Student: The target is GTP pyrophosphokinase: MNKSEQSMFELALSIAKKAHEGQYDKAGVVYIKHPLFVASLVDTQEEKAVALLHDVLEDSPYTAEELILAGLPETVVTAVQVLTKKKGQDYQQYLELVKSNPIARCVKLADLKHNSDLSRLATITEKDLERFEKYKKAIDYLSM
The starting minibinder is: QRPRSPNGVSPLSDEEMRLIERVMAEVLEEALARAPGGREAERIRRDVADFLRALRAHYERVRALAAQ

In silico complex, binder last:
């Protein structure tokens, strides 16, 4: 029933819920809220699916092959792979790969803009300012 | 000015928003079942409520702008 009418959004949401089950951020808040909010900042169905899934390969046992077998298009899975920074990967090289993928670029910009909202912090540390400067530079680069 | 389709112009459709709210209700229930005490349970409820309020507000703002 749901499978015959299941949208790409609903499929991606189902996987993200399962992948992040029992996961919390350092503040003890359920982790899934982050990909949900990023999905609200993008436009196309592929962009929304990628936003929902963008941490799944990093934060869960899911593999790209499993995402394809679940029914996600290769375009979506490729963008998720691009967004998944590998351990030791050079940060500027990572951003170059993200920029070259239109879906990954759009999702990363939404992610960075959401994370750069200083008004959401109760206290701003020097480490926070360094991170936000890095985010601002990344936003500028991806927007060119 | 008319949206071309939900895929190209609207951040979230009504159905997508309802799906998110349903998933968050499920996630909240699961998290409360695991909470070790009332202080943590209260924090989890507040954080989920704040998230849904912020998400709903964003959704309503985007819909209002699209209607102009």
């Amino acid at each position: 029933m749901n499978k015959s009418e299941q949208s790409m959004f609903e499929l991606a949401l189902s996987i993200a819920k399962k992948a992040h089950e029992g996961q919390y951020d350092k503040a003890g808040v359920v982790y899934i809220k982050h990909p949900l909010f990023v999905a609200s900042l993008v436009d196309t169905q592929e962009e929304k699916a990628v936003a929902l899934l963008h941490d799944v390969l990093e934060d869960s046992p899911y593999t790209a092959e499993e995402l394809i077998l679940a029914g996600l298009p290769e375009t979506v899975v490729t963008a998720v792979q691009v967004l998944t920074k590998k351990k030791g990967q050079d940060y500027q090289q990572y951003l170059e790969l993200v920029k070259s993928n239109p879906i990954a670029r759009c999702v990363k910009l939404a992610d960075l803009k959401h994370n750069s909202d200083l008004s959401r912090l109760a206290t701003i540390t020097e480490k926070d300012l360094e991170r936000f400067e890095k985010y601002k530079k990344a936003i500028d680069y991806l927007s060119m | 000015q008319r949206p071309r389709s939900p895929n190209g112009v609207s951040p979230l459709s009504d159905e997508e928003m309802r799906l998110i709210e349903r998933v968050m209700a499920e996630v909240l229930e699961e998290a409360l079942a695991r909470a070790p005490g009332g202080r943590e349970a209260e924090r989890i409820r507040r954080d989920v409520a704040d998230f849904l309020r912020a998400l709903r507000a964003h959704y309503e703002r985007v819909r209002a702008l699209a209607a102009q």

Tutor: All structures and outcomes here are predictions from a model, untested by experiment.

Student: What does the first step, Glu16Gln + Phe51Gln, do to the binder?

Tutor: Computed binding goes up, making this the incumbent, the design later steps build on. In helix 1, Gln16 keeps the hydrogen bond to target Gln45, loses the Lys48 salt bridge and reaches Met1. In helix 2, Gln51 trades target Leu36 and Phe37 for Val29. The binder's N-terminal loop also gains contacts, but neither substitution can be credited alone.

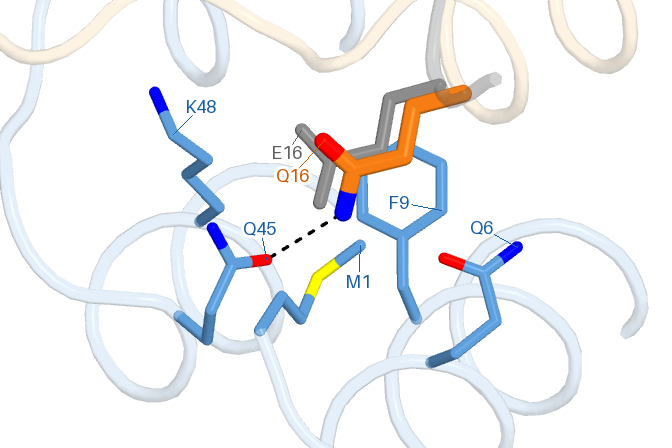
Glu16Gln, with the old side chain gray, the new one orange, and target residues including Met1, Gln45 and Lys48 blue. Throughout, dashed lines are the polar contacts of just the one model drawn; the text goes by what most predictions agree on, which may be fewer bonds.

Student: And Glu15Leu + Gln16Arg + Glu26Gln?

Tutor: Predicted binding is far weaker, so the incumbent stays. No reliable pose emerges to explain why. These helix 1 substitutions may disturb Gln16's hydrogen bond to target Gln45, and they remove the charge that pairs Glu26 with target Lys17.

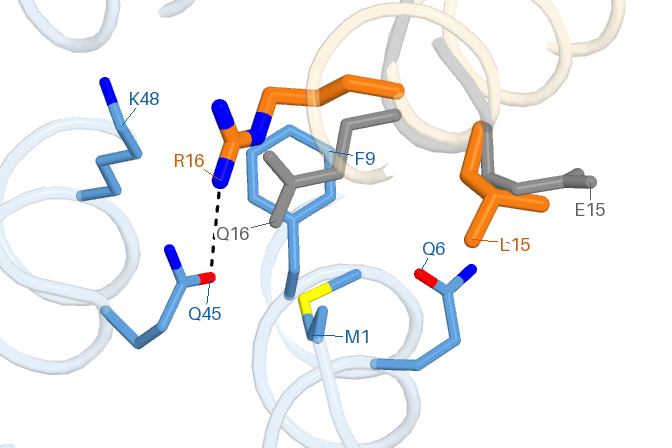
Gln16Arg and Glu15Leu, with target Gln6, Phe9 and Gln45.

Student: What about His58Gln?

Tutor: It is predicted to strengthen binding and is kept. The histidine in helix 2 rests against target Ser40 and Leu41, hydrogen bonding to the Ser40 backbone. Glutamine only grazes that patch, so the contacts don't explain the gain.

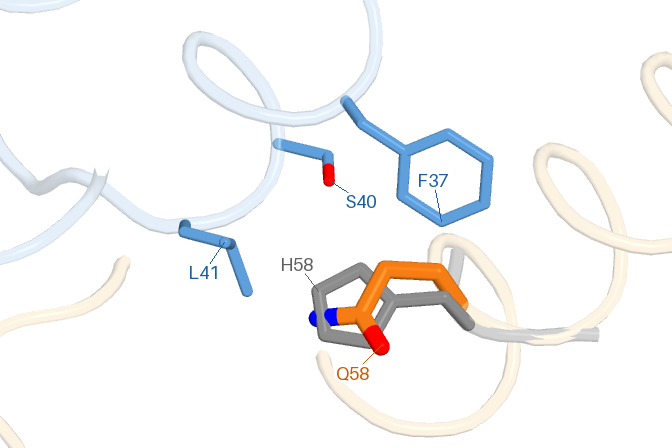
His58Gln beside target Phe37, Ser40 and Leu41.

Student: How does Asp47Met fare?

Tutor: Computed binding is about the same, and it isn't adopted. Aspartate in helix 2 hardly reaches the target, whereas methionine lies against its Val29 and Val30. That hydrophobic match brings no evident benefit.

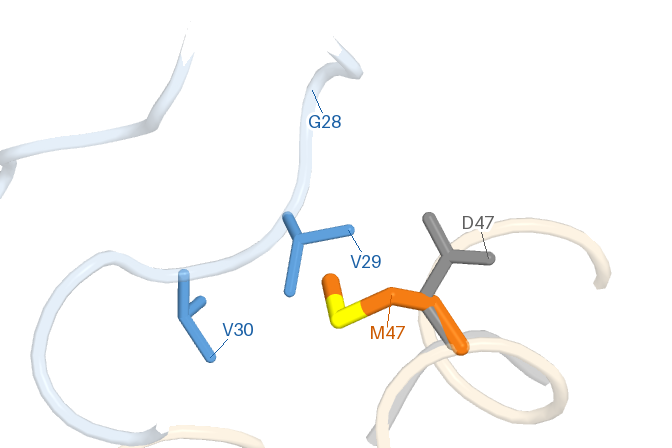
Asp47Met near target Gly28, Val29 and Val30.

Student: What happens with Arg4Leu?

Tutor: It is expected to hurt, so Arg4 stays. This loop arginine forms salt bridges with target Asp43 and Glu47, while leucine finds no lasting contact. Binder Ser5 also loses its hydrogen bonds to Asp43, suggesting that the positive charge helps hold the loop against this acidic patch.

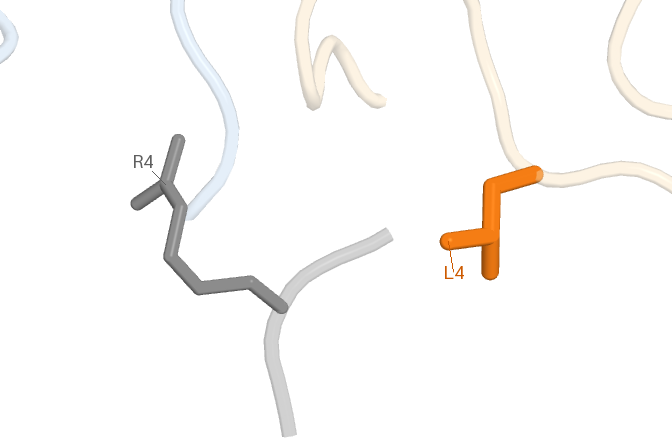
Arg4Leu, with the old binder overlaid on the new pose and no target residue near enough to draw.

Student: And Ser5Lys + Pro11Glu?

Tutor: Computed binding goes down sharply, and both are dropped. Lysine loses serine's hydrogen bonds to target Asp43, despite its complementary charge, and binder Arg4 lets go of Asp43 too. Position 11 only skims target Lys48 either way, though removing proline may loosen the loop.

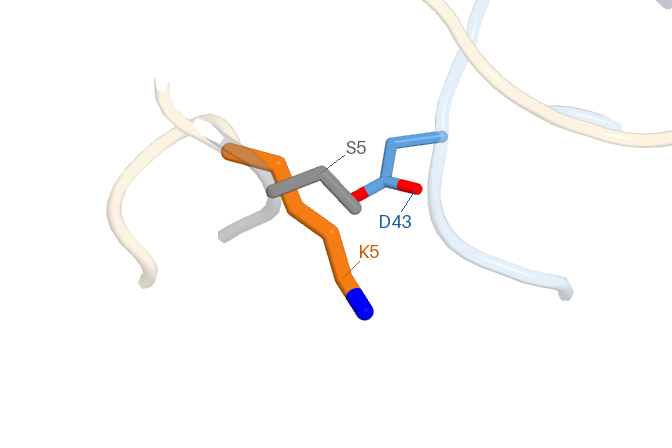
Ser5Lys beside target Asp43.

Student: What comes of Glu15Gln + Arg34Gly?

Tutor: Predicted binding holds level, leaving the incumbent in place. Gln15 still touches target Gln6 and removes a negative charge near target Glu10. Gly34 gives up a marginal contact with target Gly22. The effects may be small or may cancel.

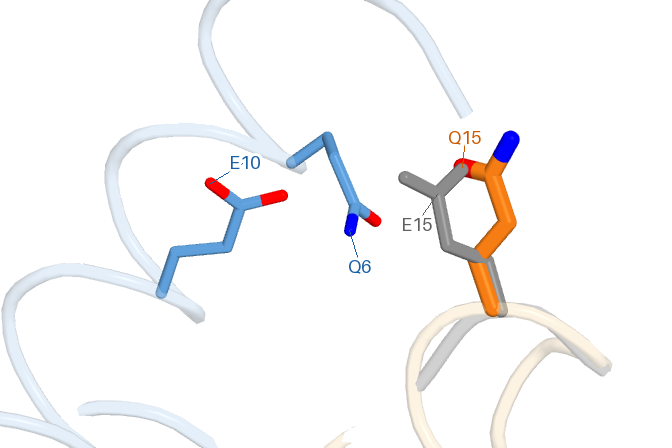
Glu15Gln with target Gln6 and Glu10.

Student: What does Met24Gln do?

Tutor: It is predicted to impair binding and is set aside. Both side chains reach from helix 1 to target Leu36, but a polar amide probably suits that hydrophobic neighbor less well. Binder Ala54 also loses contact with target Phe37.

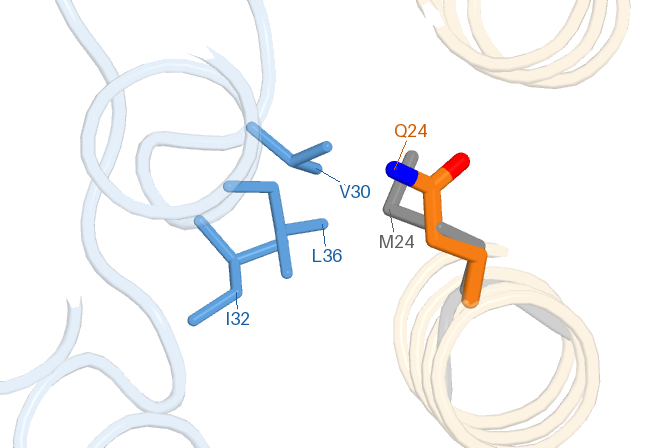
Met24Gln near target Val30, Ile32 and Leu36.

Student: How about Gln16Asp?

Tutor: Predicted binding is much weaker, so Gln16 remains. Aspartate still meets target Phe9 but loses Met1 and the hydrogen bond to Gln45, perhaps because it is shorter and charged. In the binder's loop, Arg4 also parts from target Asp43.

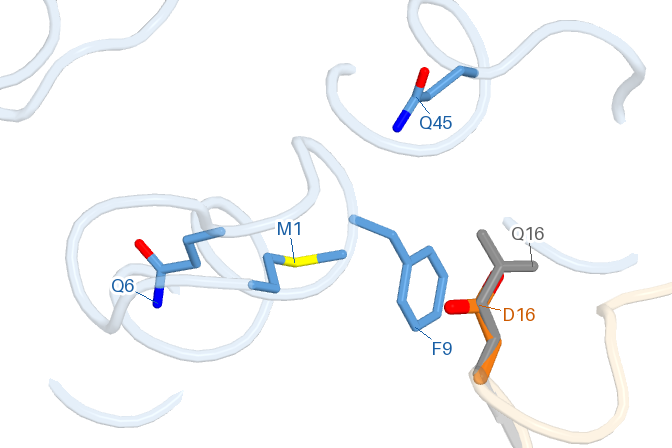
Gln16Asp with target Met1, Phe9 and Gln45.

Student: And Leu19Glu + Arg43Lys?

Tutor: Computed binding hardly moves, and neither is kept. Glu19 in helix 1 adds contact with target Leu13 but puts a like charge near Glu10, possibly an even trade. At position 43, the hydrogen bond to the target backbone shifts from Gly28 to Ala27.

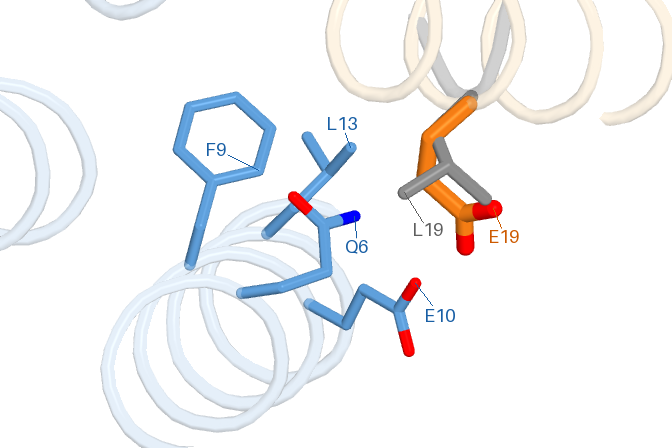
Leu19Glu near target Phe9, Glu10 and Leu13.

Student: What follows from Val9Leu + Glu30Asp?

Tutor: The pair is predicted to weaken binding and is discarded. Loop position 9 shifts from target Leu41 to Val42, and binder Ser10 loses its backbone hydrogen bond with Val42. In helix 1, the shorter Asp30 lacks the salt bridge to target Lys17 yet stays near the like charge of target Glu21. Either substitution could be responsible.

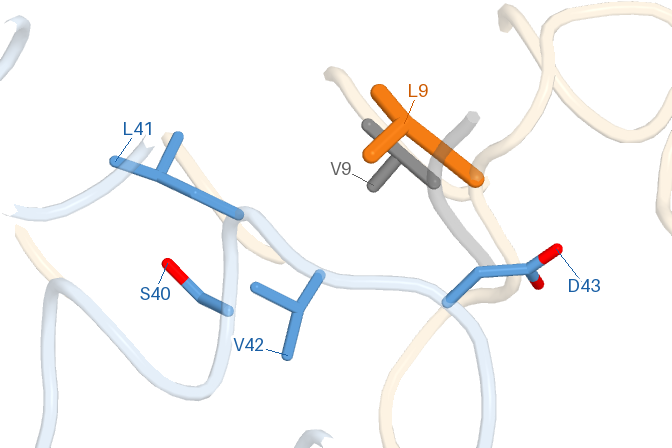
Val9Leu beside target Leu41, Val42 and Asp43.

Student: What about Arg34Asn?

Tutor: Predicted binding is essentially unchanged, so Arg34 stays. Arginine only brushes target Gly22 and asparagine has no steady partner, so there seems little to lose.

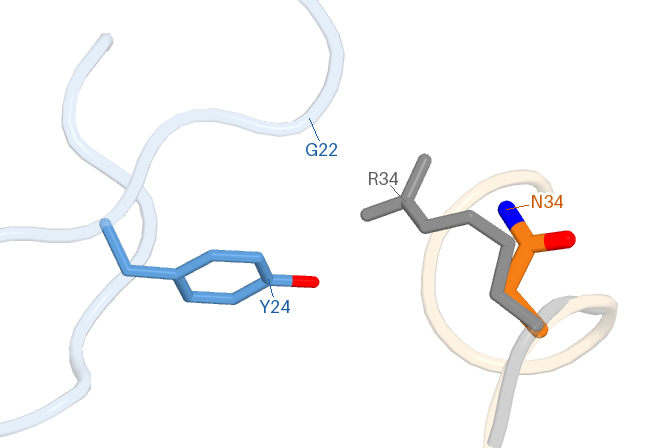
Arg34Asn with target Gly22 and Tyr24.

Student: How does Leu12Phe + Glu15Gln + Asp47Met fare?

Tutor: This step is predicted to improve binding, and all three join the incumbent. In the loop, Phe12 keeps leucine's contacts with target Phe9, Ser40 and Lys48 and adds Ala39. Gln15 hydrogen bonds to target Gln6, and Met47 meets target Val29 and Val30. Those two appear in earlier neutral steps, hinting that the larger ring matters, but no variant isolates it.

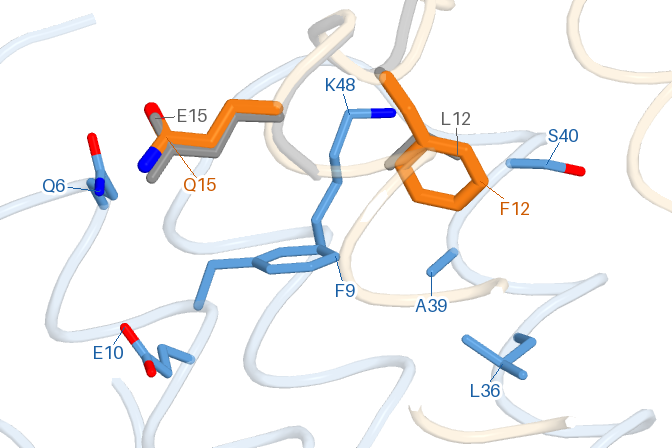
Leu12Phe and Glu15Gln, with target Gln6, Phe9, Ala39 and Lys48.

Student: And Val9Ile + Gln15His + Gln51Asn?

Tutor: Computed binding stays about level, and the incumbent stands. Ile9 touches target Leu41 as valine does. His15 loses the hydrogen bond to target Gln6, while Asn51 gains one to target Lys33 and leaves Val29. Gains and losses may balance.

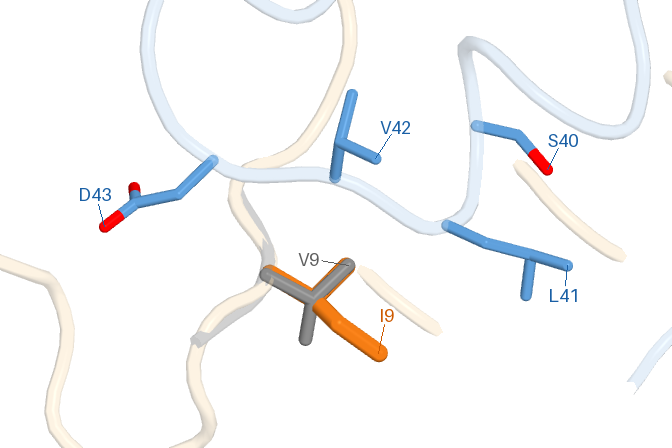
Val9Ile near target Ser40, Leu41 and Val42.

Student: What does Ala31Gln do?

Tutor: Computed binding goes down, so alanine stays. From helix 1 it scarcely reaches target Tyr24, whereas glutamine contacts Tyr24 and Val30 and hydrogen bonds to the Gly28 backbone. However, binder Arg43 loses Gly28 and binder Met47 loses Val30, so the larger side chain may be displacing its own neighbors.

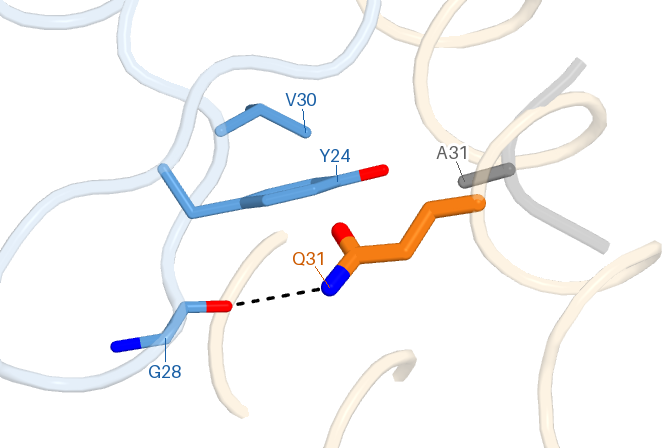
Ala31Gln with target Tyr24, Gly28 and Val30.

Student: What happens with Gln16Glu + Val27Ile + Arg34Gly?

Tutor: They are expected to hurt greatly, and none is kept. Glu16 retains the hydrogen bond to target Gln45 but loses Met1, Ile27 loses target Val30, and Gly34 removes the salt bridge Arg34 now makes with target Glu21. The binder's loop also loses polar contacts with target Asp43 and Glu47. No single substitution can be blamed.

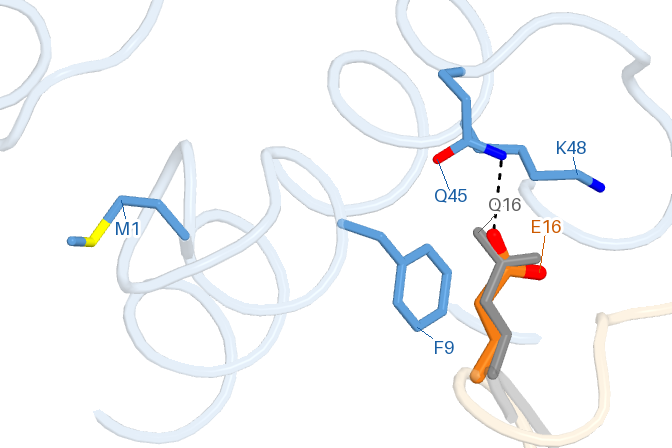
Gln16Glu beside target Met1, Phe9, Gln45 and Lys48.

Student: Which design is best overall?

Tutor: The incumbent, carrying Leu12Phe + Glu15Gln + Glu16Gln + Asp47Met + Phe51Gln + His58Gln. Its predicted binding is far stronger than the starting design's, and its interface is modelled with confidence. Its sequence is: QRPRSPNGVSPFSDQQMRLIERVMAEVLEEALARAPGGREAERIRRMVADQLRALRAQYERVRALAAQ

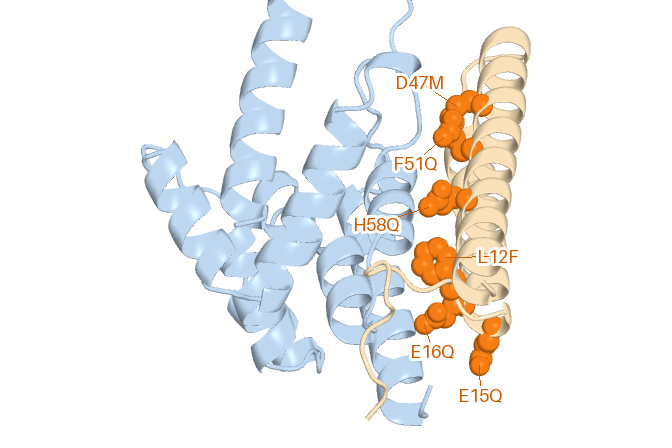
The final complex, with the target pale blue, the binder pale orange and the substituted side chains as orange spheres.

Student: So what does this target want from a binder?

Tutor: The predictions favor a loop anchored at target Asp43 and Glu47 by a positive Arg4 and a small, hydrogen-bonding Ser5. Valine or isoleucine at binder position 9 covers target Leu41, and a large hydrophobic residue at 12 meets target Phe9.

In helix 1, they favor Gln16 by target Met1 and Gln45, hydrophobic Met24 on target Leu36, and a small residue at 31. The best design also pairs Glu26 and Glu30 with target Lys17. In helix 2, it places Gln51 by target Lys33 and Gln58 by target Ser40, while position 47 tolerates aspartate or methionine.

They argue against leucine at 4, aspartate at 16 and glutamine at 24 or 31. Less certainly, since those substitutions come in groups, they discourage replacing Ser5 and Pro11 or giving up the salt bridges to target Lys17.